The surface that this nanobody covered on its target, a bacterial PqqD family protein, had two neighboring parts. One was a set of strands with exposed hydrophobic side chains and an acidic turn. The other was a largely nonpolar patch where the end of a strand met the helices.

Target sequence: MIHPFTFRVSVAPDVLFQVMGEEAVMLNLKTELYLGLDAMGTRMWLLLTESPSIQLAYDSLLEEYDVEPARLERELNEFIDKLLEQSLIELGPGELSTSGMPR

Starting nanobody (VHH): EVQLVESGGGVVQPGGSLRLSCAASGFTLSDYSMYWYRQAAGIERELIARIGRHIKINYVDSVKGRFTISRDNSENTMYLQMNSLRAEDTGLYYCAKTATTRGKLTFDLIWGQGTLVTVSS

The predicted pose of the binder on its target:
């Protein structure tokens, strides 16, 4: 699925997240599912959950990694889909959604 | 065919030491990120240590300096050396592996059966 990059990502309730070096682990307390993130997945998670929008997370990832923009867009959308499927995140409009048109 | 078997648990006094082993079969241990978790009664499993495919090692703060993770690739076995043990270290200790050699998000970590560590005064 293609998500509007003006949306923001929030951590779902009852999700525990712990960084371990460049990798991370998570526990969804509601589903009791234990999950792992590799180094790139950890960076995607941190940038998504700490940025005010998906667009800012994407821009940071594009600057940080030597990757084609279209490929990163596709991979980031796929990652967000997986997080939603596992009830690890929630999406919502960003605080700037009322002026999303370029000016 | 994929198996992880923990051993080396036991009863020990505070300040004592134990070495846990995680024997792997059905896969090459060095191809995966490997983890030690522990579980005290009534709570979720807690990650305590990790060793990555490129021998990068990490610990949670509560065990840093007391526990040492290692592996022996010729024996396909991971170890946890636990020193200066405390009562709060009591629990069931599991080794775990990722389901794949890489992936941004991996589900269903594969677990051993656990080995019990009791630290009693």
């Amino acid at each position: 699925m293609i998500h509007p990059f003006t949306f923001r990502v929030s951590v779902a309730p009852d999700v525990l997240f712990q960084v371990m070096g460049e990798e991370a682990v998570m526990l969804n307390l509601k589903t009791e599912l234990y999950l792992g993130l590799d180094a790139m997945g950890t960076r995607m998670w941190l940038l998504l959950t700490e940025s005010p929008s998906i667009q800012l997370a994407y821009d940071s990832l594009l600057e940080e990694y030597d990757v084609e923009p279209a490929r990163l867009e596709r991979e980031l959308n796929e990652f967000i889909d997986k997080l939603l499927e596992q009830s690890l995140i929630e999406l919502g409009p960003g605080e700037l959604s009322t002026s999303g048109m370029p000016r | 065919e994929v198996q992880l078997v923990e051993s080396g648990g036991g009863v020990v006094q505070p300040g004592g030491s134990l070495r846990l082993s995680c024997a792997a079969s059905g896969f090459t241990l060095s191809d995966y990120s490997m983890y030690w978790y522990r579980q005290a009664a009534g709570i979720e499993r807690e990650l305590i240590a990790r060793i990555g495919r490129h021998i990068k090692i990490n610990y949670v703060d509560s065990v840093k300096g007391r526990f040492t993770i290692s592996r022996d690739n010729s024996e396909n076995t991971m170890y946890l050396q636990m020193n200066s043990l405390r009562a709060e270290d009591t629990g069931l200790y599991y080794c775990a592996k990722t389901a794949t050699t890489r992936g941004k998000l991996t589900f269903d970590l594969i677990w051993g059966q656990g080995t019990l560590v009791t630290v009693s005064s």

Residues are numbered sequentially along each chain, without an antibody scheme, and every swap was made in the binder. All structures and effects came from computed predictions of the complex, and none was measured.

## Trial 1: R50I

With R50I in place, predicted binding rose. The starting design had no reliable pose, so the contacts of this CDR2 arginine were unknown. The isoleucine rested against target M20 and E23, which suggested that a compact hydrophobic side chain suited the exposed methionine. The swap was carried forward.

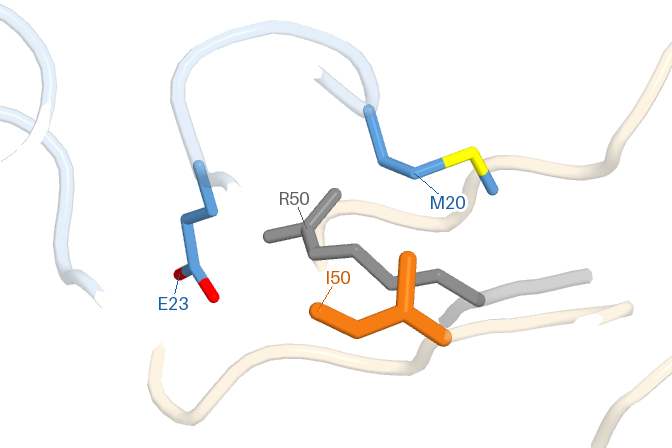
R50I beside target M20 and E23, with the old side chain in gray, the new one in orange and target residues in blue. Each close-up shows one of several predicted models, with close polar atoms joined by dashes; the text counts only contacts that most of the models share.

## Trial 2: N58F/D108Y

In this binder, N58F/D108Y sharply reduced predicted binding. Binder N58 had lain against target M20, while binder D108 in CDR3 had only grazed target L33 and Y34. The variant could not be placed with confidence. Either aromatic ring may have been too bulky, but their effects could not be separated, and both were dropped.

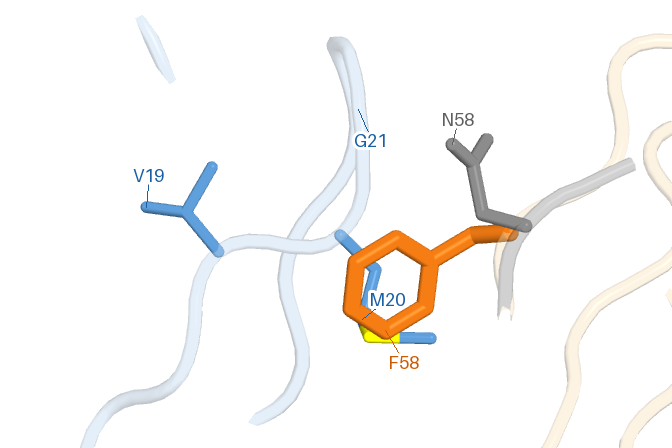
N58F laid onto the earlier design's pose, near target V19, M20 and G21.

## Trial 3: L105M

Put simply, L105M was predicted to leave this binder sticking about as tightly as before. Leucine and methionine at this CDR3 position both contacted target L35, L37, F79, K82 and L83. That mostly nonpolar patch apparently accepted either side chain, and the best design so far kept its leucine.

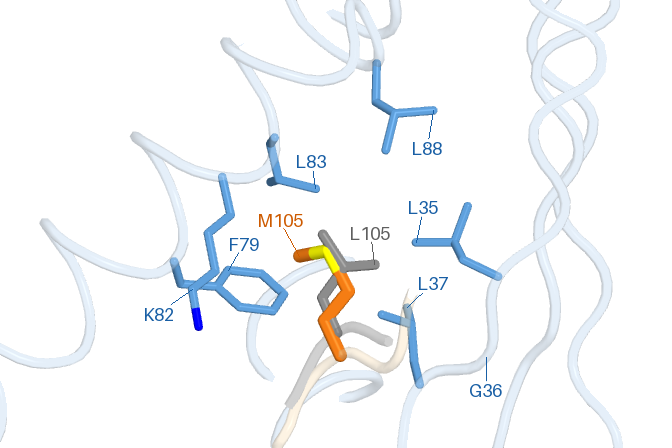
L105M among target L35, L37, F79, K82 and L83.

## Trial 4: T106L

With T106L, computed binding increased. The threonine had made a backbone-to-backbone hydrogen bond with target G36. The leucine instead nestled against target L35, L37 and K82, where binder L105 had been. L105 moved over to target M40, G41 and M44, displacing binder K104, and gained a backbone hydrogen bond with target D38.

The loop had in effect slipped along by a residue, and the benefit probably came from having a leucine on each hydrophobic patch. T106L joined R50I in the best design so far.

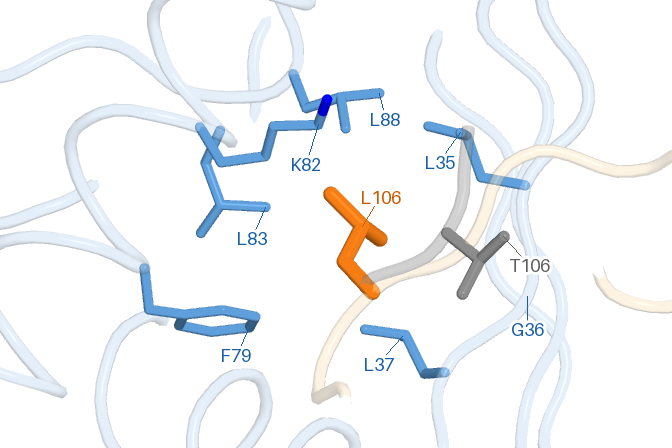
T106L with target L35, G36, L37, F79 and K82.

## Trial 5: F107Y

In this binder, F107Y did not appreciably alter modelled binding. Both residues leaned on target D38 and hydrogen-bonded through the backbone to target G36. Tyrosine added a hydrogen bond to D38, but such a bond may gain little when its partners must give up water to form it. The swap was not adopted.

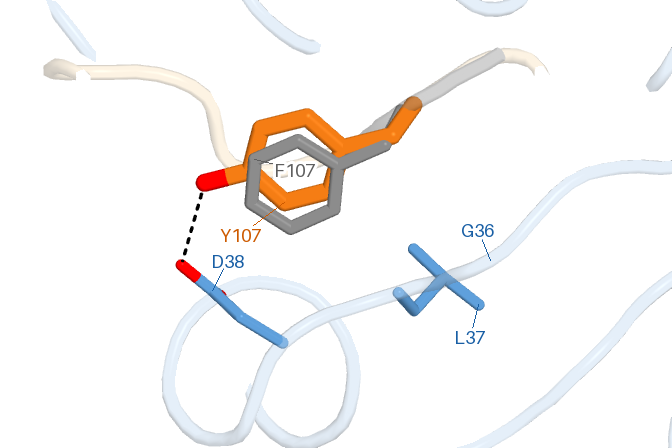
F107Y next to target G36, L37 and D38.

## Trial 6: G103P/L109R

G103P/L109R made the binder's predicted hold on the target much weaker. Binder G103 had only brushed target D38, whereas binder L109 had covered target Y34 and L35. Afterward, no dependable pose emerged. Proline may have restricted the CDR3 backbone, or arginine may have put a charge where a nonpolar group fitted better. Neither was kept.

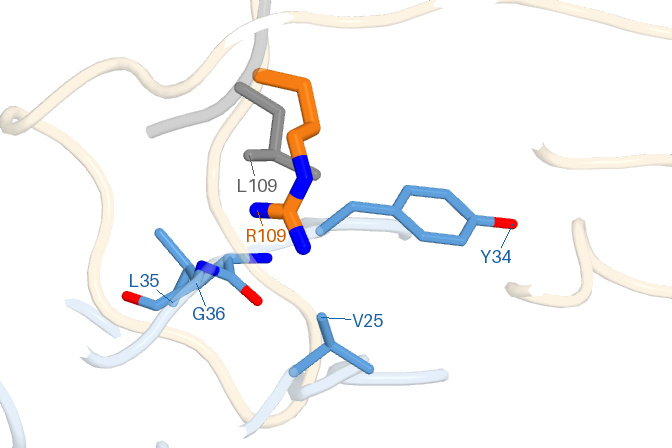
L109R laid onto the earlier design's pose, near target V25, Y34, L35 and G36.

## Trial 7: L106A

With L106A in place, predicted binding fell. Leucine had reached target L35, L37 and K82, while alanine touched L35 and F79. Binder F107 gained contact with target G36 and L37, but binder L109 lost target Y34 and L35. A methyl group probably filled the patch too poorly to hold the loop in the same position, and L106 stayed.

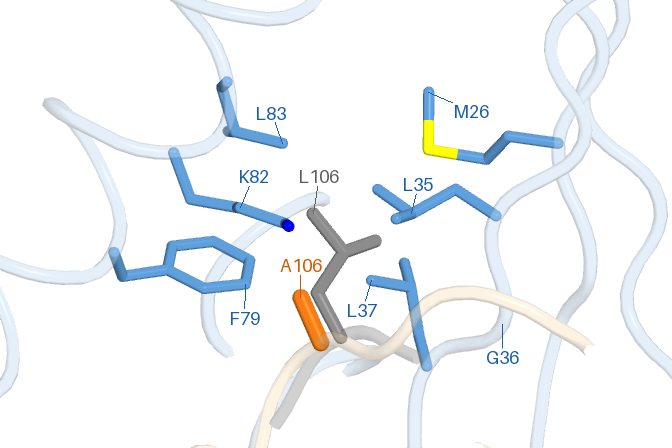
L106A facing target L35, L37, F79 and K82.

## Trial 8: Y35W

In this binder, Y35W greatly reduced expected binding. The CDR1 tyrosine had sat against target V25, and with tryptophan the binder could no longer be positioned reliably. The larger ring may not have fitted against the strand, although there were no new contacts to confirm this. The tyrosine was retained.

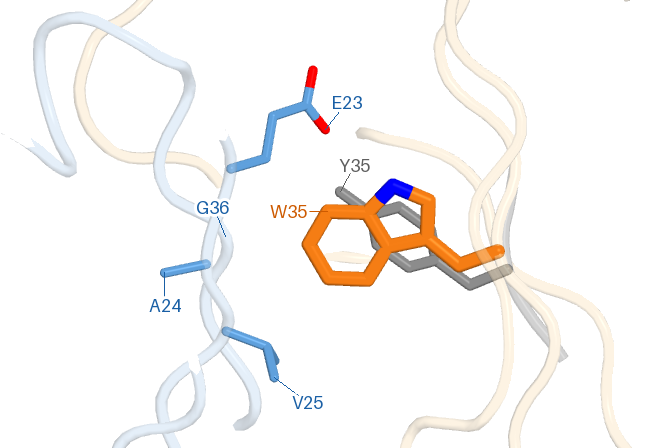
Y35W near target E23, A24, V25 and G36.

## Trial 9: N58I

Put simply, N58I made this binder stick far less tightly in the prediction. Isoleucine kept asparagine's contact with target M20 and added G21. Elsewhere, binder F107 gained target G36 and L37, and binder L109 lost target L35. These modest changes did not explain so large a drop. Asparagine's shape or polarity may have mattered, and it remained in place.

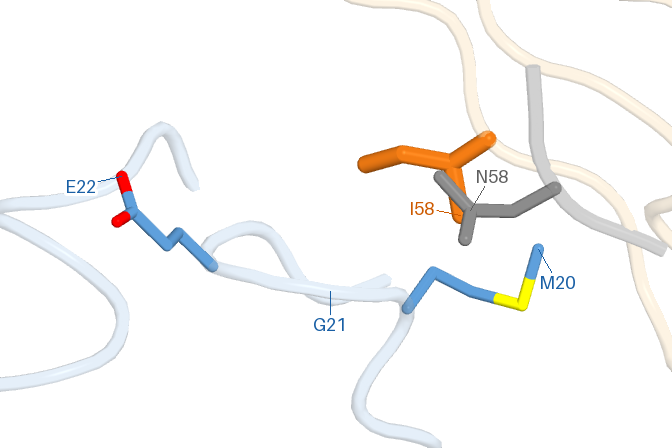
N58I beside target M20, G21 and E22.

## Trial 10: L109M

With L109M, modelled binding stayed roughly level. Leucine had touched target Y34 and L35, and methionine kept only Y34. A flexible nonpolar side chain against that ring seemed sufficient, but it offered no advantage and was not carried forward.

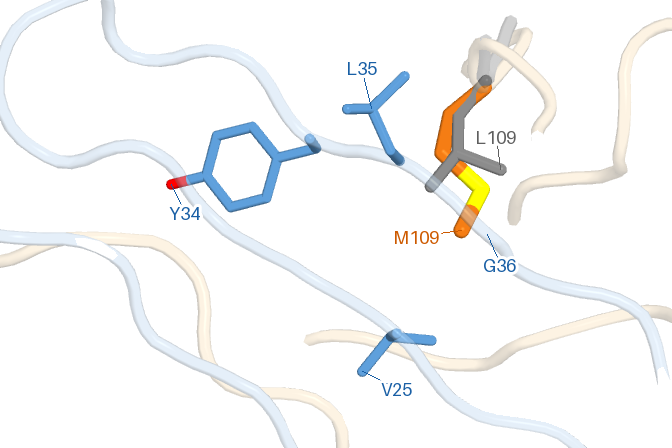
L109M alongside target V25, Y34, L35 and G36.

## Trial 11: L105M/F107Y

In this binder, L105M/F107Y boosted predicted binding. M105 preserved leucine's contacts with target M40, G41, M44 and F79 and its backbone pairing with target D38, and its backbone made a further hydrogen bond to D38. Y107 kept the backbone bond to target G36 and also hydrogen-bonded to D38.

F107Y alone had been neutral on the same design, and L105M had been neutral before the loop shifted. Methionine may have suited its new site better, or the swaps may have cooperated around target D38. Both entered the best design so far.

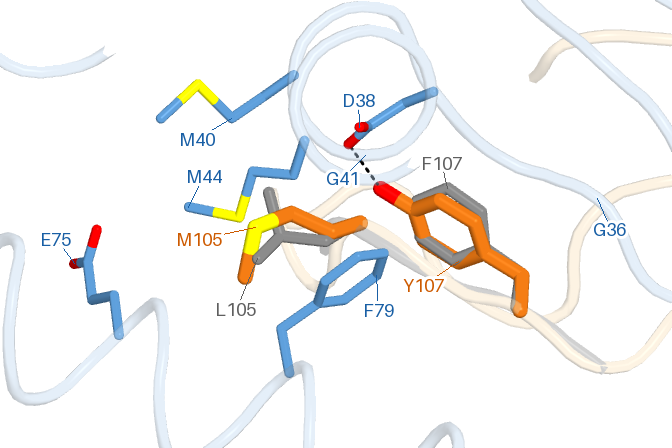
L105M/F107Y with target G36, D38, M40, G41, M44 and F79.

## Trial 12: N58M/M105P

N58M/M105P was predicted to make the binder stick much less tightly. M58 still met target M20. P105 retained the backbone bond with target D38 and contact with M44 and F79, but lost M40, G41 and the additional bond to D38. Binder L106 gained target F79, while binder I50 lost target E23.

Proline's short ring and missing backbone NH could explain some of the loss, but replacing N58 had already been costly alone. Both swaps were discarded.

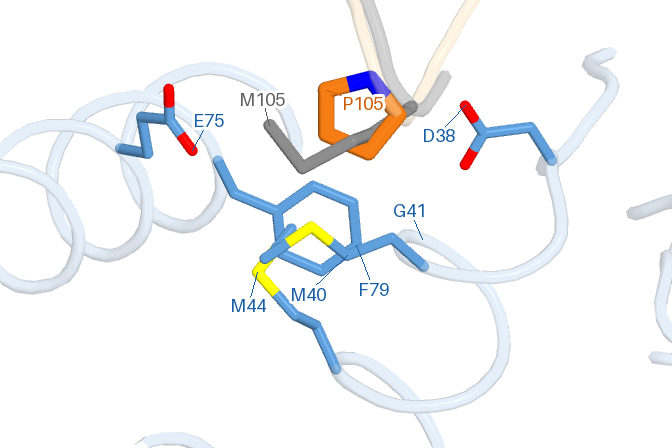
M105P among target D38, M40, G41, M44 and F79.

## Trial 13: S33T/I55G

With S33T/I55G in place, computed binding rose. In CDR1, threonine hydrogen-bonded to target E23 just as serine had. In CDR2, neither isoleucine nor glycine made lasting contact with the target. The contacts therefore left the gain unexplained, and neither swap could be credited alone. Both were carried forward.

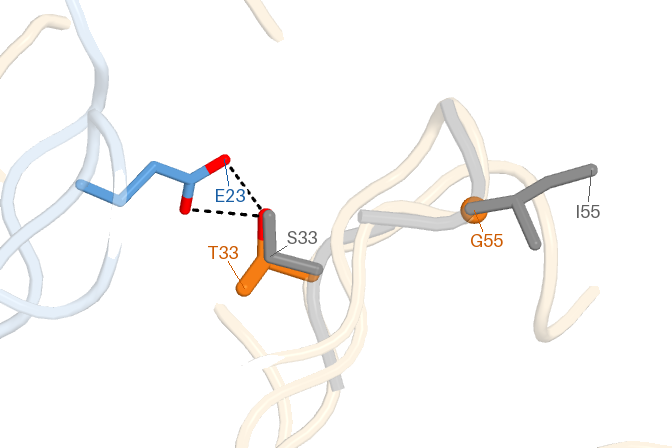
S33T/I55G shown with target E23.

## Trial 14: K104H

In this binder, K104H left predicted binding essentially unchanged. Both residues hydrogen-bonded to target K82 through their backbone, which may be why the side chain mattered little. Binder T33 also came to rest against target E23, without evident benefit. The lysine stayed.

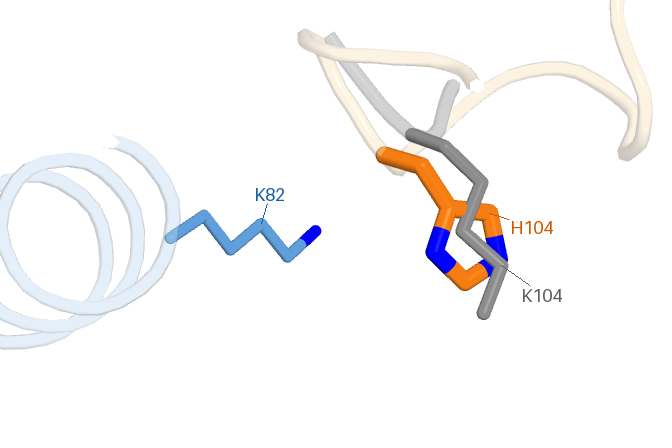
K104H next to target K82.

## Trial 15: N58E/L106T

Put simply, N58E/L106T greatly loosened the binder's modelled grip. E58 touched target G21 as well as M20. T106 gave up leucine's contacts with target L35, L37 and K82 for a backbone bond with G36. Binder K104 left target K82 for D38, M40 and G41, while binder M105 lost target M40 and its backbone pairing with D38.

The loop seemed to have slipped back to its earlier register. Glutamate near the target's acidic turn may have added a penalty, and neither swap was kept.

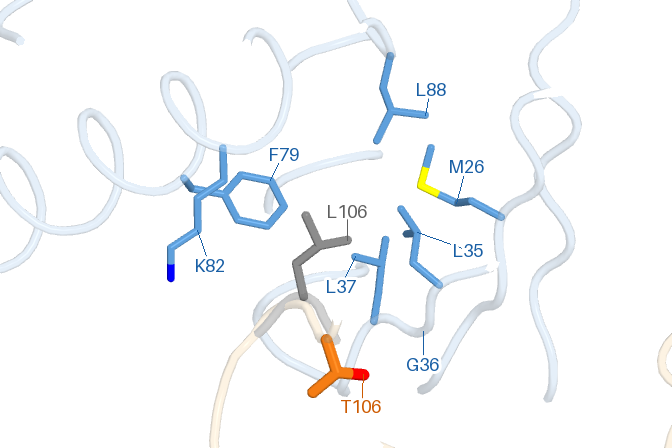
L106T facing target L35, G36, L37, F79 and K82.

## Trial 16: I50N

With I50N, expected binding declined. Isoleucine had pressed against target M20 and E23, whereas asparagine only skimmed M20. In CDR3, binder K104 lost its bond to target K82, and binder Y107 settled against target G36 and L37, trading its hydrogen bond to D38 for one to the L37 backbone. Poorer nonpolar cover of M20 was a plausible cause, and I50 was retained.

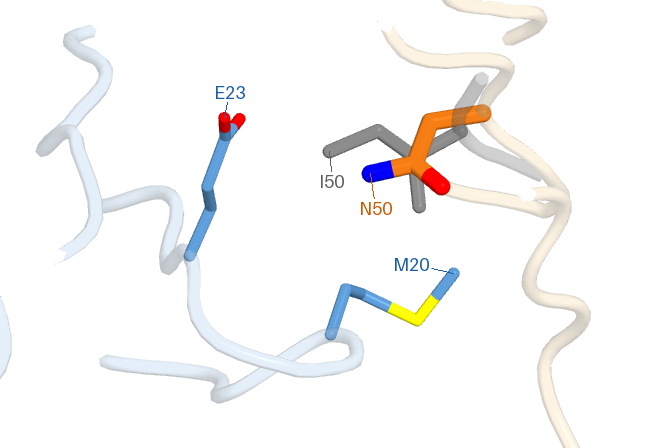
I50N beside target M20 and E23.

## Trial 17: A99S

In this binder, A99S made no real difference to computed binding. Neither residue at this CDR3 position touched the target consistently, so the added hydroxyl presumably had no partner across the interface. The alanine was kept.

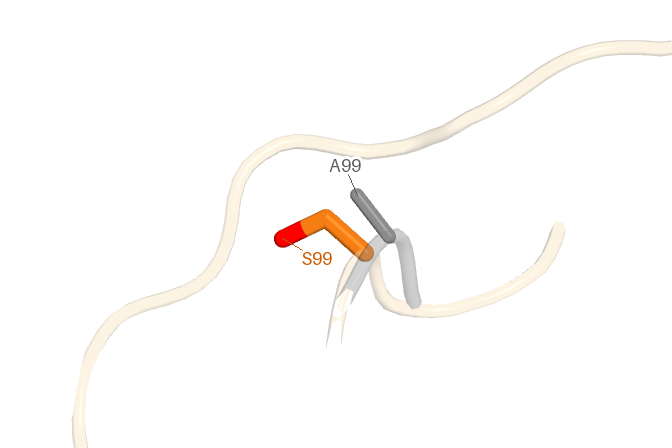
A99S, with no target residue close enough to be drawn.

## Trial 18: I50R/L106I

I50R/L106I was predicted to make this binder stick less tightly. R50 contacted target M20 and formed a salt bridge with E23, and I106 added target F79 to leucine's contacts. Binder Y107 gained target G36 and L37 but lost its hydrogen bond to D38. Binder K56 also lost its salt bridge with target E22, and binder K104 its bond to target K82.

The new contacts apparently did not repay the losses elsewhere. Neither swap could be blamed alone, and both were dropped.

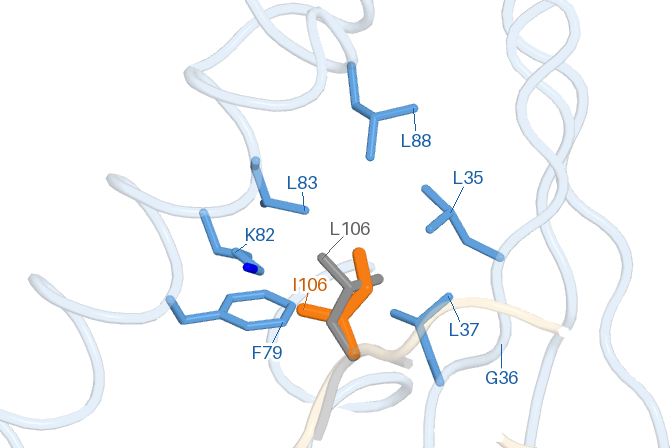
L106I among target L35, L37, F79 and K82.

## Trial 19: I50N/K104H

With I50N/K104H in place, predicted binding fell. N50 still lay against target M20 but no longer reached E23. H104 kept the backbone bond to target K82 and added another hydrogen bond to it. Because I50N alone had been unfavorable and K104H alone neutral, the loss most likely came from position 50. The pair was not adopted.

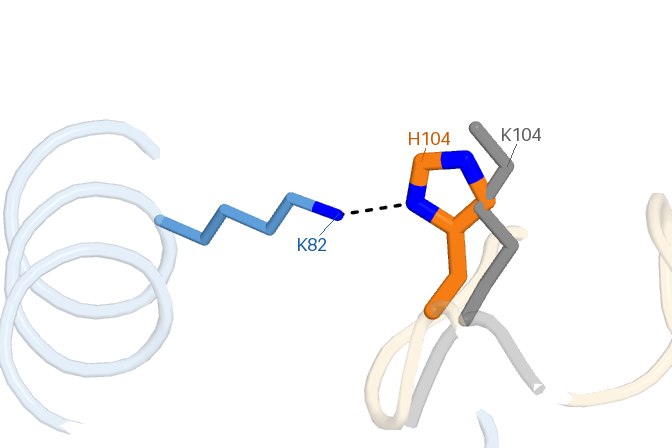
K104H shown with target K82.

## The resulting design

The best design overall came from trial 13 and carried S33T/R50I/I55G/L105M/T106L/F107Y. It was predicted to bind far better than the start, with a confidently modelled interface.

Final sequence: EVQLVESGGGVVQPGGSLRLSCAASGFTLSDYTMYWYRQAAGIERELIAIIGRHGKINYVDSVKGRFTISRDNSENTMYLQMNSLRAEDTGLYYCAKTATTRGKMLYDLIWGQGTLVTVSS

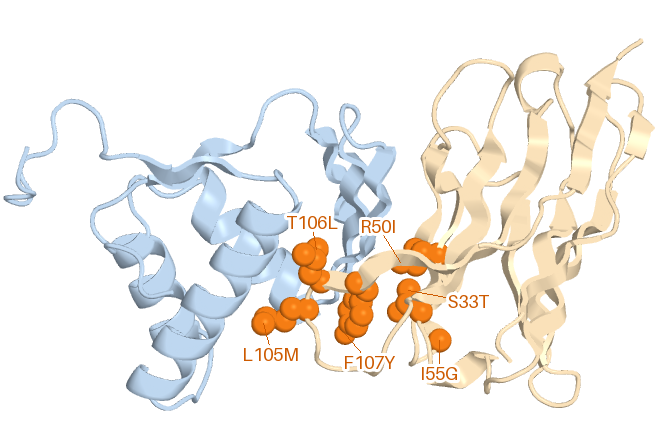
The whole final complex, with the target in pale blue, the binder in pale orange and side chains that differ from the start as orange spheres.

## What this target wanted from a binder

The predictions favored a CDR3 that hydrogen-bonded through its backbone to target G36 and D38 and covered the nonpolar patches nearby. Leucine at binder 106 suited target L35, L37 and K82. Methionine at binder 105, against target M40, G41, M44 and F79, was favored together with tyrosine at binder 107 on target D38. Either leucine or methionine served at binder 109 against target Y34, which the binder's framework residues Y37, R45 and W111 also contacted.

Around target M20, the predictions preferred hydrophobic isoleucine at binder 50 and the original asparagine at 58, with binder Y35 on nearby target V25. The acidic turn was met by binder T33, hydrogen-bonded to target E23, and binder K56, paired with target E22. T33 and G55 were supported only as a pair, while binder positions 99 and 104 tolerated the swaps tried.

The predictions argued against replacing binder N58, enlarging binder Y35 to tryptophan, putting asparagine at 50, or using alanine or threonine at 106. Arginine at 50 was also less favored than isoleucine. Proline at 103 or 105, isoleucine at 106, tyrosine at 108 and arginine at 109 appeared only in losing pairs, so the case against each was less certain.